# A nanobody against a Sphingomonadales toxin

The nanobody in this study covers a surface of a Sphingomonadales toxin made of an N-terminal strand and two helices. The strand offers backbone groups for hydrogen bonding, the first helix carries a run of acidic side chains, and both helices contribute to a hydrophobic patch.

Target sequence: MSGYELSPAAERDLEDIWDYTFETWSREQANSYIGDLIAMFGRIADSPLLGVDVSYLRDGYRKQRCGAHLIFYKIAATHVAIIRILHARRDVEAVL

Starting nanobody: EVQLVESGGGLVQAGGSLRLSCVASGITRFIGFHAWYRQPPGNERDWVATILSRKEFYADSVKGRFTVSRDNAKNTLYLQMNSLEPEDTATYYCWDSNHAIWGQGTLVTVSS

Structure prediction before any mutation:
Amino acid sequence: MSGYELSPAAERDLEDIWDYTFETWSREQANSYIGDLIAMFGRIADSPLLGVDVSYLRDGYRKQRCGAHLIFYKIAATHVAIIRILHARRDVEAVL
Amino acid sequence: EVQLVESGGGLVQAGGSLRLSCVASGITRFIGFHAWYRQPPGNERDWVATILSRKEFYADSVKGRFTVSRDNAKNTLYLQMNSLEPEDTATYYCWDSNHAIWGQGTLVTVSS
């Protein structure tokens, strides 16, 4: 199985998403949703072309939707690099 | 140069416990996103648990039974597995996201 790398920012995004989901809904929903995001990292690593090419935003970037969030990543030689995990309704140009 | 070596697998009866270890070598810091995955016989590799700086996350199938932890001084990731079930039978792998590498795996067999 090919691998993935999370940037420090993406790690913080995961923790923030859990906190928000927990505060908004429940611990059970937060855990389940984070699990879905982490499962998607593995799927992206196995099929790096799964996401949509968004080089117009940042050179070499792709995005893959998972629930209410977009996973932004780049394809490296031996793995994928998960750069950010941003809410789909956010102005991603402002925060990338 | 960076290597992950899992250990602690074996044969255990249902209801039993095992503690898996994953020792990292060739690195200067053992921090960030680390995870346990498992591959049941004849199946794909499934996510089990993840540890970050402030939070730990678990797959629904292991929640309440498994605990992930990390000892940064020993560059070691742990998985404490309690109340084991035959469905937990798999090769368990550790994953270091910072170096994008897998360990070699350790086999856990849970007999009824």

All structures described here, and all gains, losses and unchanged outcomes, are computed estimates rather than measurements. Residues are numbered sequentially along each chain, without an antibody numbering scheme. Each step edits the template, meaning the best design so far.

## CDR2 and its CDR1 neighbours along the helices

Step 1 puts arginine in place of Ser53, a CDR2 residue joined to the target's Glu15 by a backbone hydrogen bond. The edit is predicted to improve binding and enters the template. Arg53 lies against Glu15 and forms a salt bridge with it, so the gain probably comes from matching a positive charge to the acidic helix. Elsewhere, the binder's Phe57 reaches target Asn31, while its Phe33 loses contact with target Glu11.

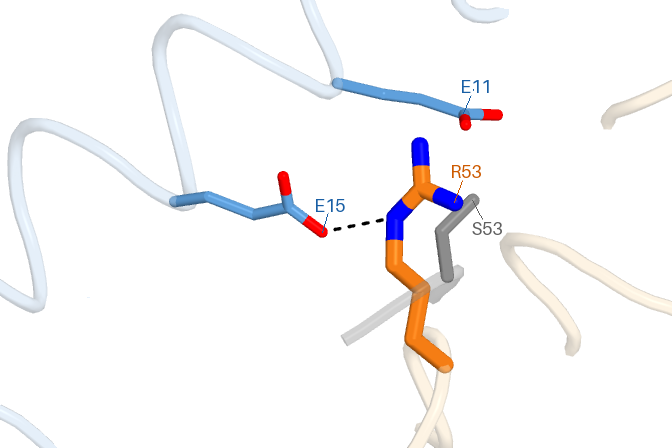
Arginine (orange) in place of Ser53 (gray), with the target's Glu11 and Glu15 in blue. Each close-up shows one of several predicted models, with close polar atoms joined by dashes; a bond that most other predictions lack is treated as absent in the text.

Step 2 combines arginine in place of Leu52 with isoleucine in place of Phe57, both in CDR2. Leu52 rests on the target's Glu11, Leu14 and Glu15, and Phe57 on its Trp18, Asn31, Ile34 and Ile38. The variant ranks far worse and is dropped. It has no reliable placement on the target, but a charge beside Leu14 and the loss of an aromatic ring could each disturb hydrophobic packing.

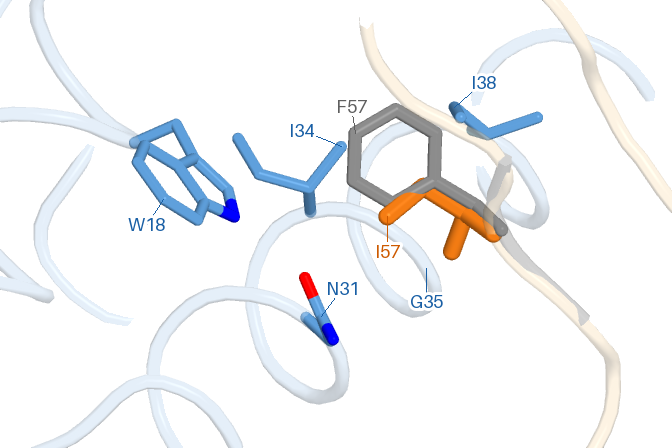
Isoleucine in place of Phe57, overlaid on the template's pose, with target Trp18, Asn31, Ile34 and Ile38.

In step 3, proline goes in place of Phe33 and tyrosine in place of Leu52. Phe33, in CDR1, touches the target's Tyr4, Leu6, Leu14, Ile38 and Phe41, sharing Leu14 with the binder's Leu52. Predicted binding is greatly impaired, and the template stands. The new contacts are uncertain. Proline may distort the loop, or tyrosine may crowd the helix.

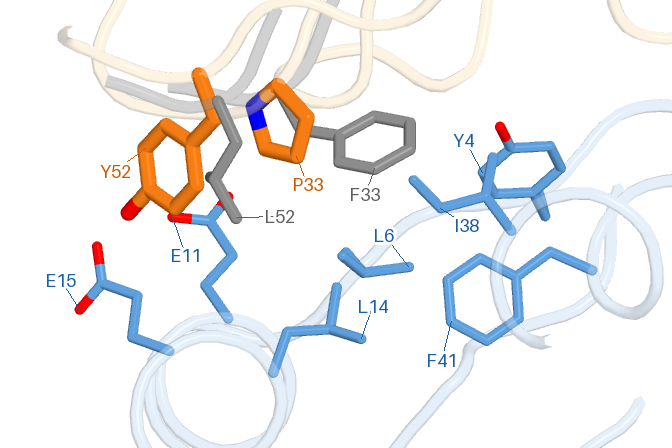
Proline in place of Phe33 and tyrosine in place of Leu52, overlaid on the template's pose near target Leu6, Glu11 and Leu14.

Step 4 tries glycine in place of Arg54. This arginine pairs with the target's Glu15, Asp16 and Asp19 in the starting model, but has no lasting contact in the current template. The variant ranks about the same and is not kept. Glycine also stays clear of the target, suggesting that the side chain contributes little here.

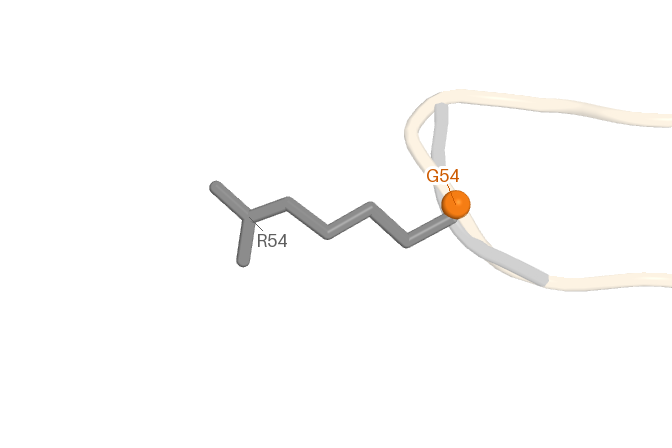
Glycine in place of Arg54, with no target residue near enough to draw.

Step 5 pairs alanine in place of Gly32 with threonine in place of Lys55. Gly32 only grazes the target's Glu11, whereas Lys55 lies along its Trp18. The pair ranks far worse and is discarded. No dependable complex emerges. Threonine may be too short to cover the tryptophan ring, or CDR1 may need glycine's backbone freedom.

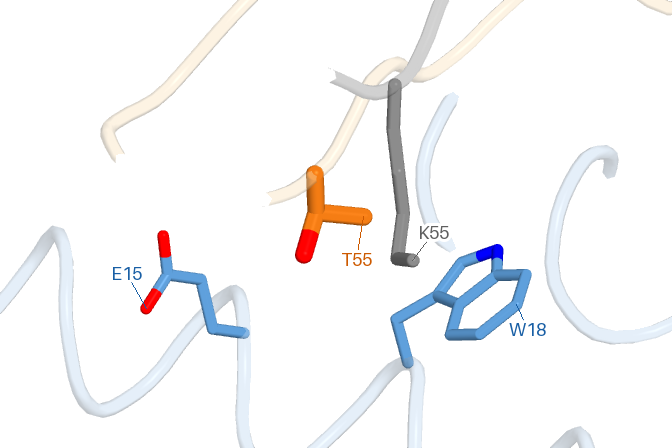
Threonine in place of Lys55, with target Glu15 and Trp18.

## Where the strand meets the acidic helix

Step 6 introduces threonine in place of Glu56 and arginine in place of Asn98. Glu56 has no persistent partner on the target, and Asn98, in CDR3, brushes the target's Glu5 and Glu11. This design ranks better, and both edits are carried forward. Arg98 makes a salt bridge with Glu11, while Thr56 stays out of contact. The bridge is a plausible cause, although removing a negative charge from a binder facing an acidic surface may also help.

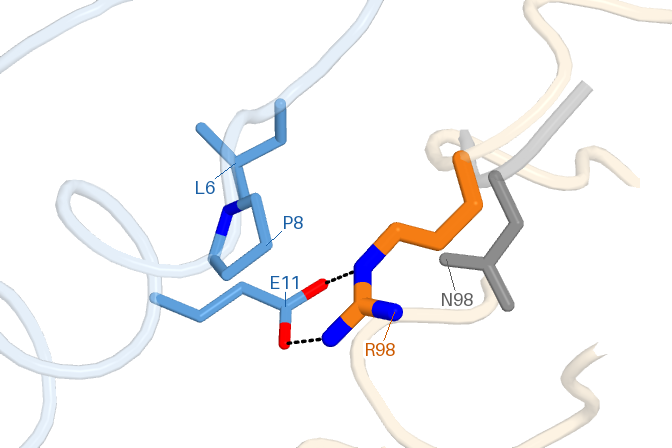
Arginine in place of Asn98, with target Leu6, Pro8 and Glu11.

Step 7 puts leucine in place of Phe33 and, again, glycine in place of the unengaged Arg54. Here Phe33 contacts the target's Tyr4, Leu6, Glu11, Leu14, Ile38 and Phe41, with a backbone hydrogen bond to Glu11. Together the edits are predicted to improve binding, and both join the template. Leu33 touches only target Leu6, and Gly54 touches nothing on the toxin. Since the glycine alone is neutral on an earlier template, leucine is the likelier contributor, but its sparser contacts do not explain the gain.

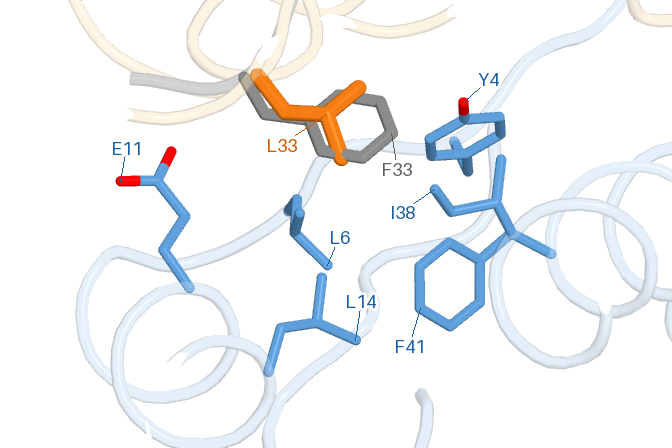
Leucine in place of Phe33, with target Tyr4, Leu6, Glu11, Leu14, Ile38 and Phe41.

## The strand edge and the hydrophobic patch

Step 8 takes serine in place of Lys55 and asparagine in place of Ser97. Lys55 covers the target's Trp18. Ser97, in CDR3, sits against target Tyr4, and its backbone is hydrogen-bonded to that of target Leu6. The result ranks far worse, leaving the template unchanged. The variant cannot be placed with confidence. Serine may leave Trp18 exposed, and asparagine may push the paired backbones apart.

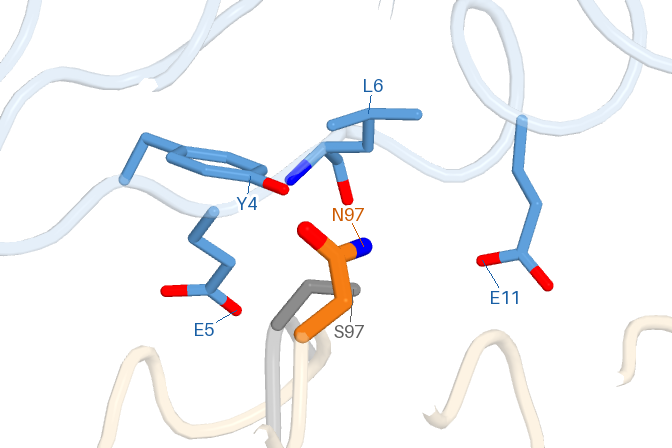
Asparagine in place of Ser97, with target Tyr4, Glu5, Leu6 and Glu11.

In step 9, leucine goes in place of Phe57, which spans the target's helices from Trp18 to Ile38, and glycine in place of Ser97, beside target Tyr4 and Leu6. The combination is predicted to impair binding severely and is set aside. Its geometry is unresolved. Leucine lacks the ring's broad face, and glycine, though able to make the same backbone bond, may loosen CDR3.

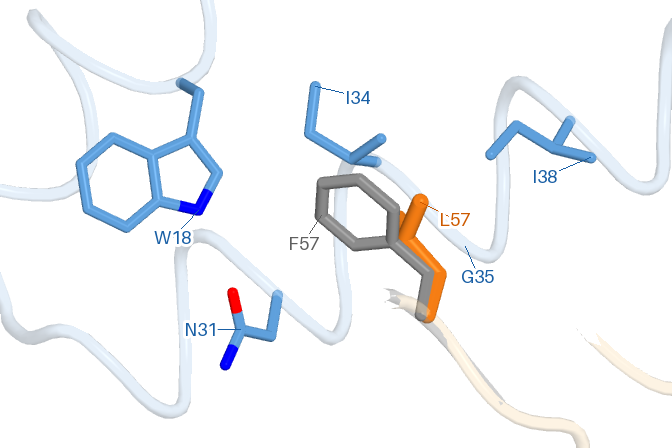
Leucine in place of Phe57, overlaid on the template's pose, with target Trp18, Asn31, Ile34 and Ile38.

Step 10 tests tyrosine in place of Leu52, now resting on the target's Glu11 and Leu14, with arginine in place of Ser97 at the target's strand. This variant ranks far below the template, which stays. With no trustworthy model of the complex, crowding at either site is only an inference. Nearby acidic residues are evidently no guarantee that a design with another arginine will fare better.

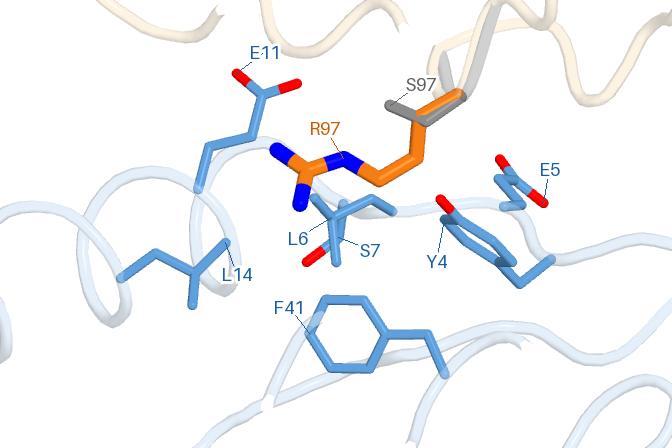
Arginine in place of Ser97, overlaid on the template's pose near target Tyr4, Glu5, Leu6 and Glu11.

## Around the target's Glu11 and Glu15

Step 11 brings phenylalanine in place of Leu33, which touches target Leu6, and glycine in place of Leu52, which touches target Glu11 and Leu14. Predicted binding is much impaired, so neither edit stays. Phe33 reaches the target's Leu6, Glu11, Leu14 and Glu15, but Gly52 merely skims Glu15. The salt bridge from framework Arg45 to target Asp46 is lost, while one appears from binder Lys55 to target Asp19. Losing leucine's bulk at position 52 probably hurts, though the return of phenylalanine may share the cost.

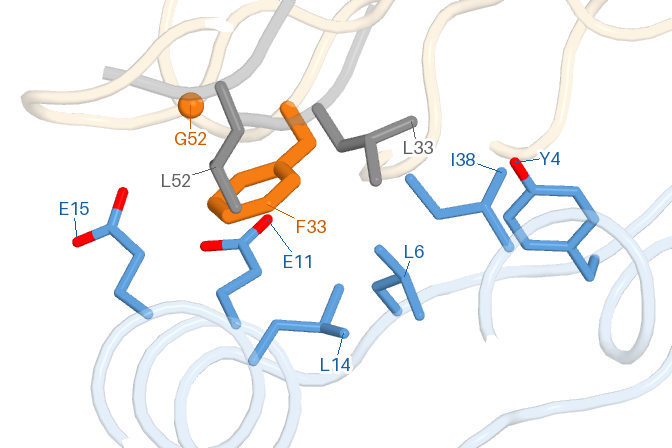
Phenylalanine in place of Leu33 and glycine in place of Leu52, near target Leu6, Glu11, Leu14 and Glu15.

Step 12 makes a single edit, leucine in place of Arg98. The arginine leans on the target's Pro8 and Glu11 and forms a salt bridge with the latter. The design ranks far worse, and Arg98 is retained. Leu98 makes only a glancing contact with target Glu5, and the binder's Ser97 loses its contact with target Tyr4. This isolates position 98 and suggests that arginine's reach and charge matter there.

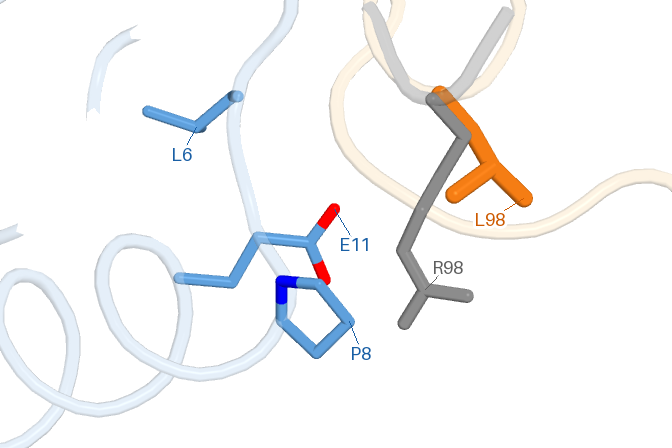
Leucine in place of Arg98, with target Leu6, Pro8 and Glu11.

Step 13 sets valine in place of Arg53, the partner of target Glu15, and aspartate in place of Ser97, next to target Tyr4 and Leu6. The edits are predicted to impair binding greatly and are not adopted. No clear bound arrangement results. Valine cannot keep the salt bridge, and aspartate would bring negative charge near the target's Glu5 and Glu11, so either may be responsible.

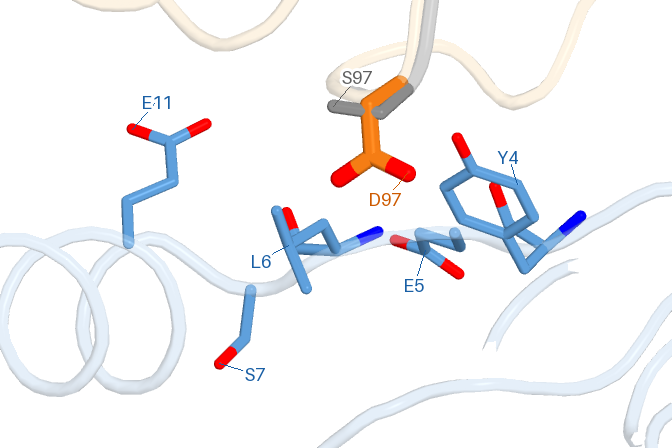
Aspartate in place of Ser97, overlaid on the template's pose near target Tyr4, Glu5, Leu6 and Glu11.

## The loops across strand and helices

Step 14 joins leucine in place of Phe57 with asparagine in place of Ser97, altering the residues that meet the target's Trp18 patch and its strand. The pair ranks far worse and is dropped. Its contacts cannot be read reliably. Lost aromatic packing and a crowded strand are both plausible, but neither edit has been seen alone.

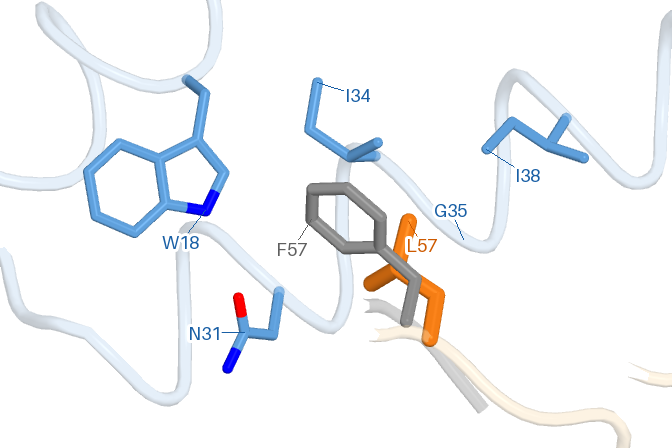
Leucine in place of Phe57, with target Trp18, Asn31, Ile34 and Ile38.

Step 15 has asparagine in place of Arg53, which bridges to target Glu15, and leucine in place of Ser97, which adjoins target Tyr4 and Leu6. The template holds, as the variant ranks far worse. Again the binder finds no convincing position, perhaps because the charge pair is gone or because leucine fits poorly against the strand.

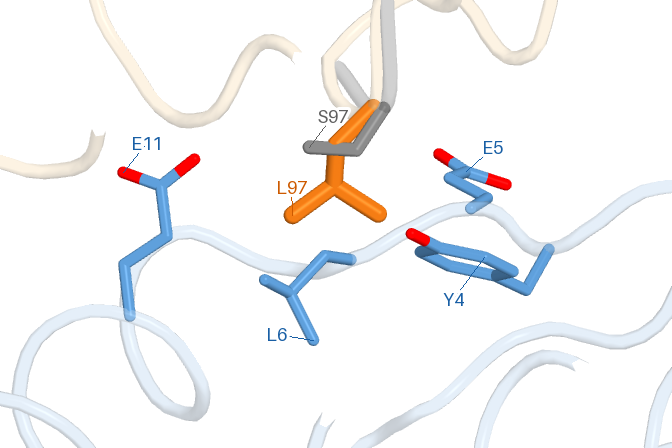
Leucine in place of Ser97, overlaid on the template's pose, with target Tyr4, Glu5, Leu6 and Glu11.

Step 16 puts proline in place of Gly32, which lightly touches the target's Glu11. This edit alone is predicted to impair binding severely and is rejected. The complex is too uncertain to inspect, and so faint an original contact hardly explains the loss. CDR1 may need a backbone shape that glycine allows, which would also fit the alanine variant in step 5.

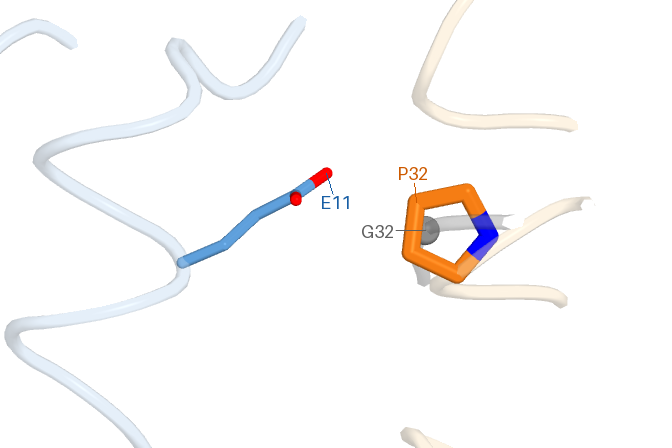
Proline in place of Gly32, with target Glu11.

## The interface as a whole

The best design is the template from step 7, which ranks far better than the starting nanobody. It carries Leu33, Arg53, Gly54, Thr56 and Arg98.

Final sequence: EVQLVESGGGLVQAGGSLRLSCVASGITRFIGLHAWYRQPPGNERDWVATILRGKTFYADSVKGRFTVSRDNAKNTLYLQMNSLEPEDTATYYCWDSRHAIWGQGTLVTVSS

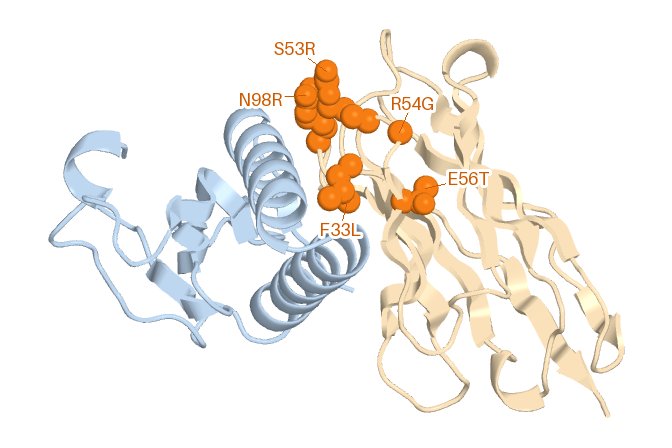
The final complex, with the target pale blue, the binder pale orange and the side chains that differ from the start as orange spheres.

The predictions favor long, positive side chains at binder positions 53 and 98, where arginines pair with the target's Glu15 and Glu11. Placement matters, since the arginine at position 54 is dispensable. Over the hydrophobic surface, they favor the binder's Leu33 on target Leu6, its Leu52 on target Leu14, its Lys55 along target Trp18, and its aromatic Phe57 across both helices.

At the strand, the confidently modelled final interface has the binder's small Ser97 and its Trp95 hydrogen-bonded to the target's backbone. The nanobody's framework adds Tyr37, Arg45, Tyr93 and Trp102 around the toxin's N-terminal end, and Trp47 on the second helix, although no step tests these or Trp95.

The clearest things to avoid are proline at binder position 32 and leucine at 98, each very costly on its own. The predictions also disfavor every variant that replaces Leu52, Lys55, Phe57 or Ser97. That evidence comes from paired edits, so it supports keeping these residues as a group without showing how much each contributes.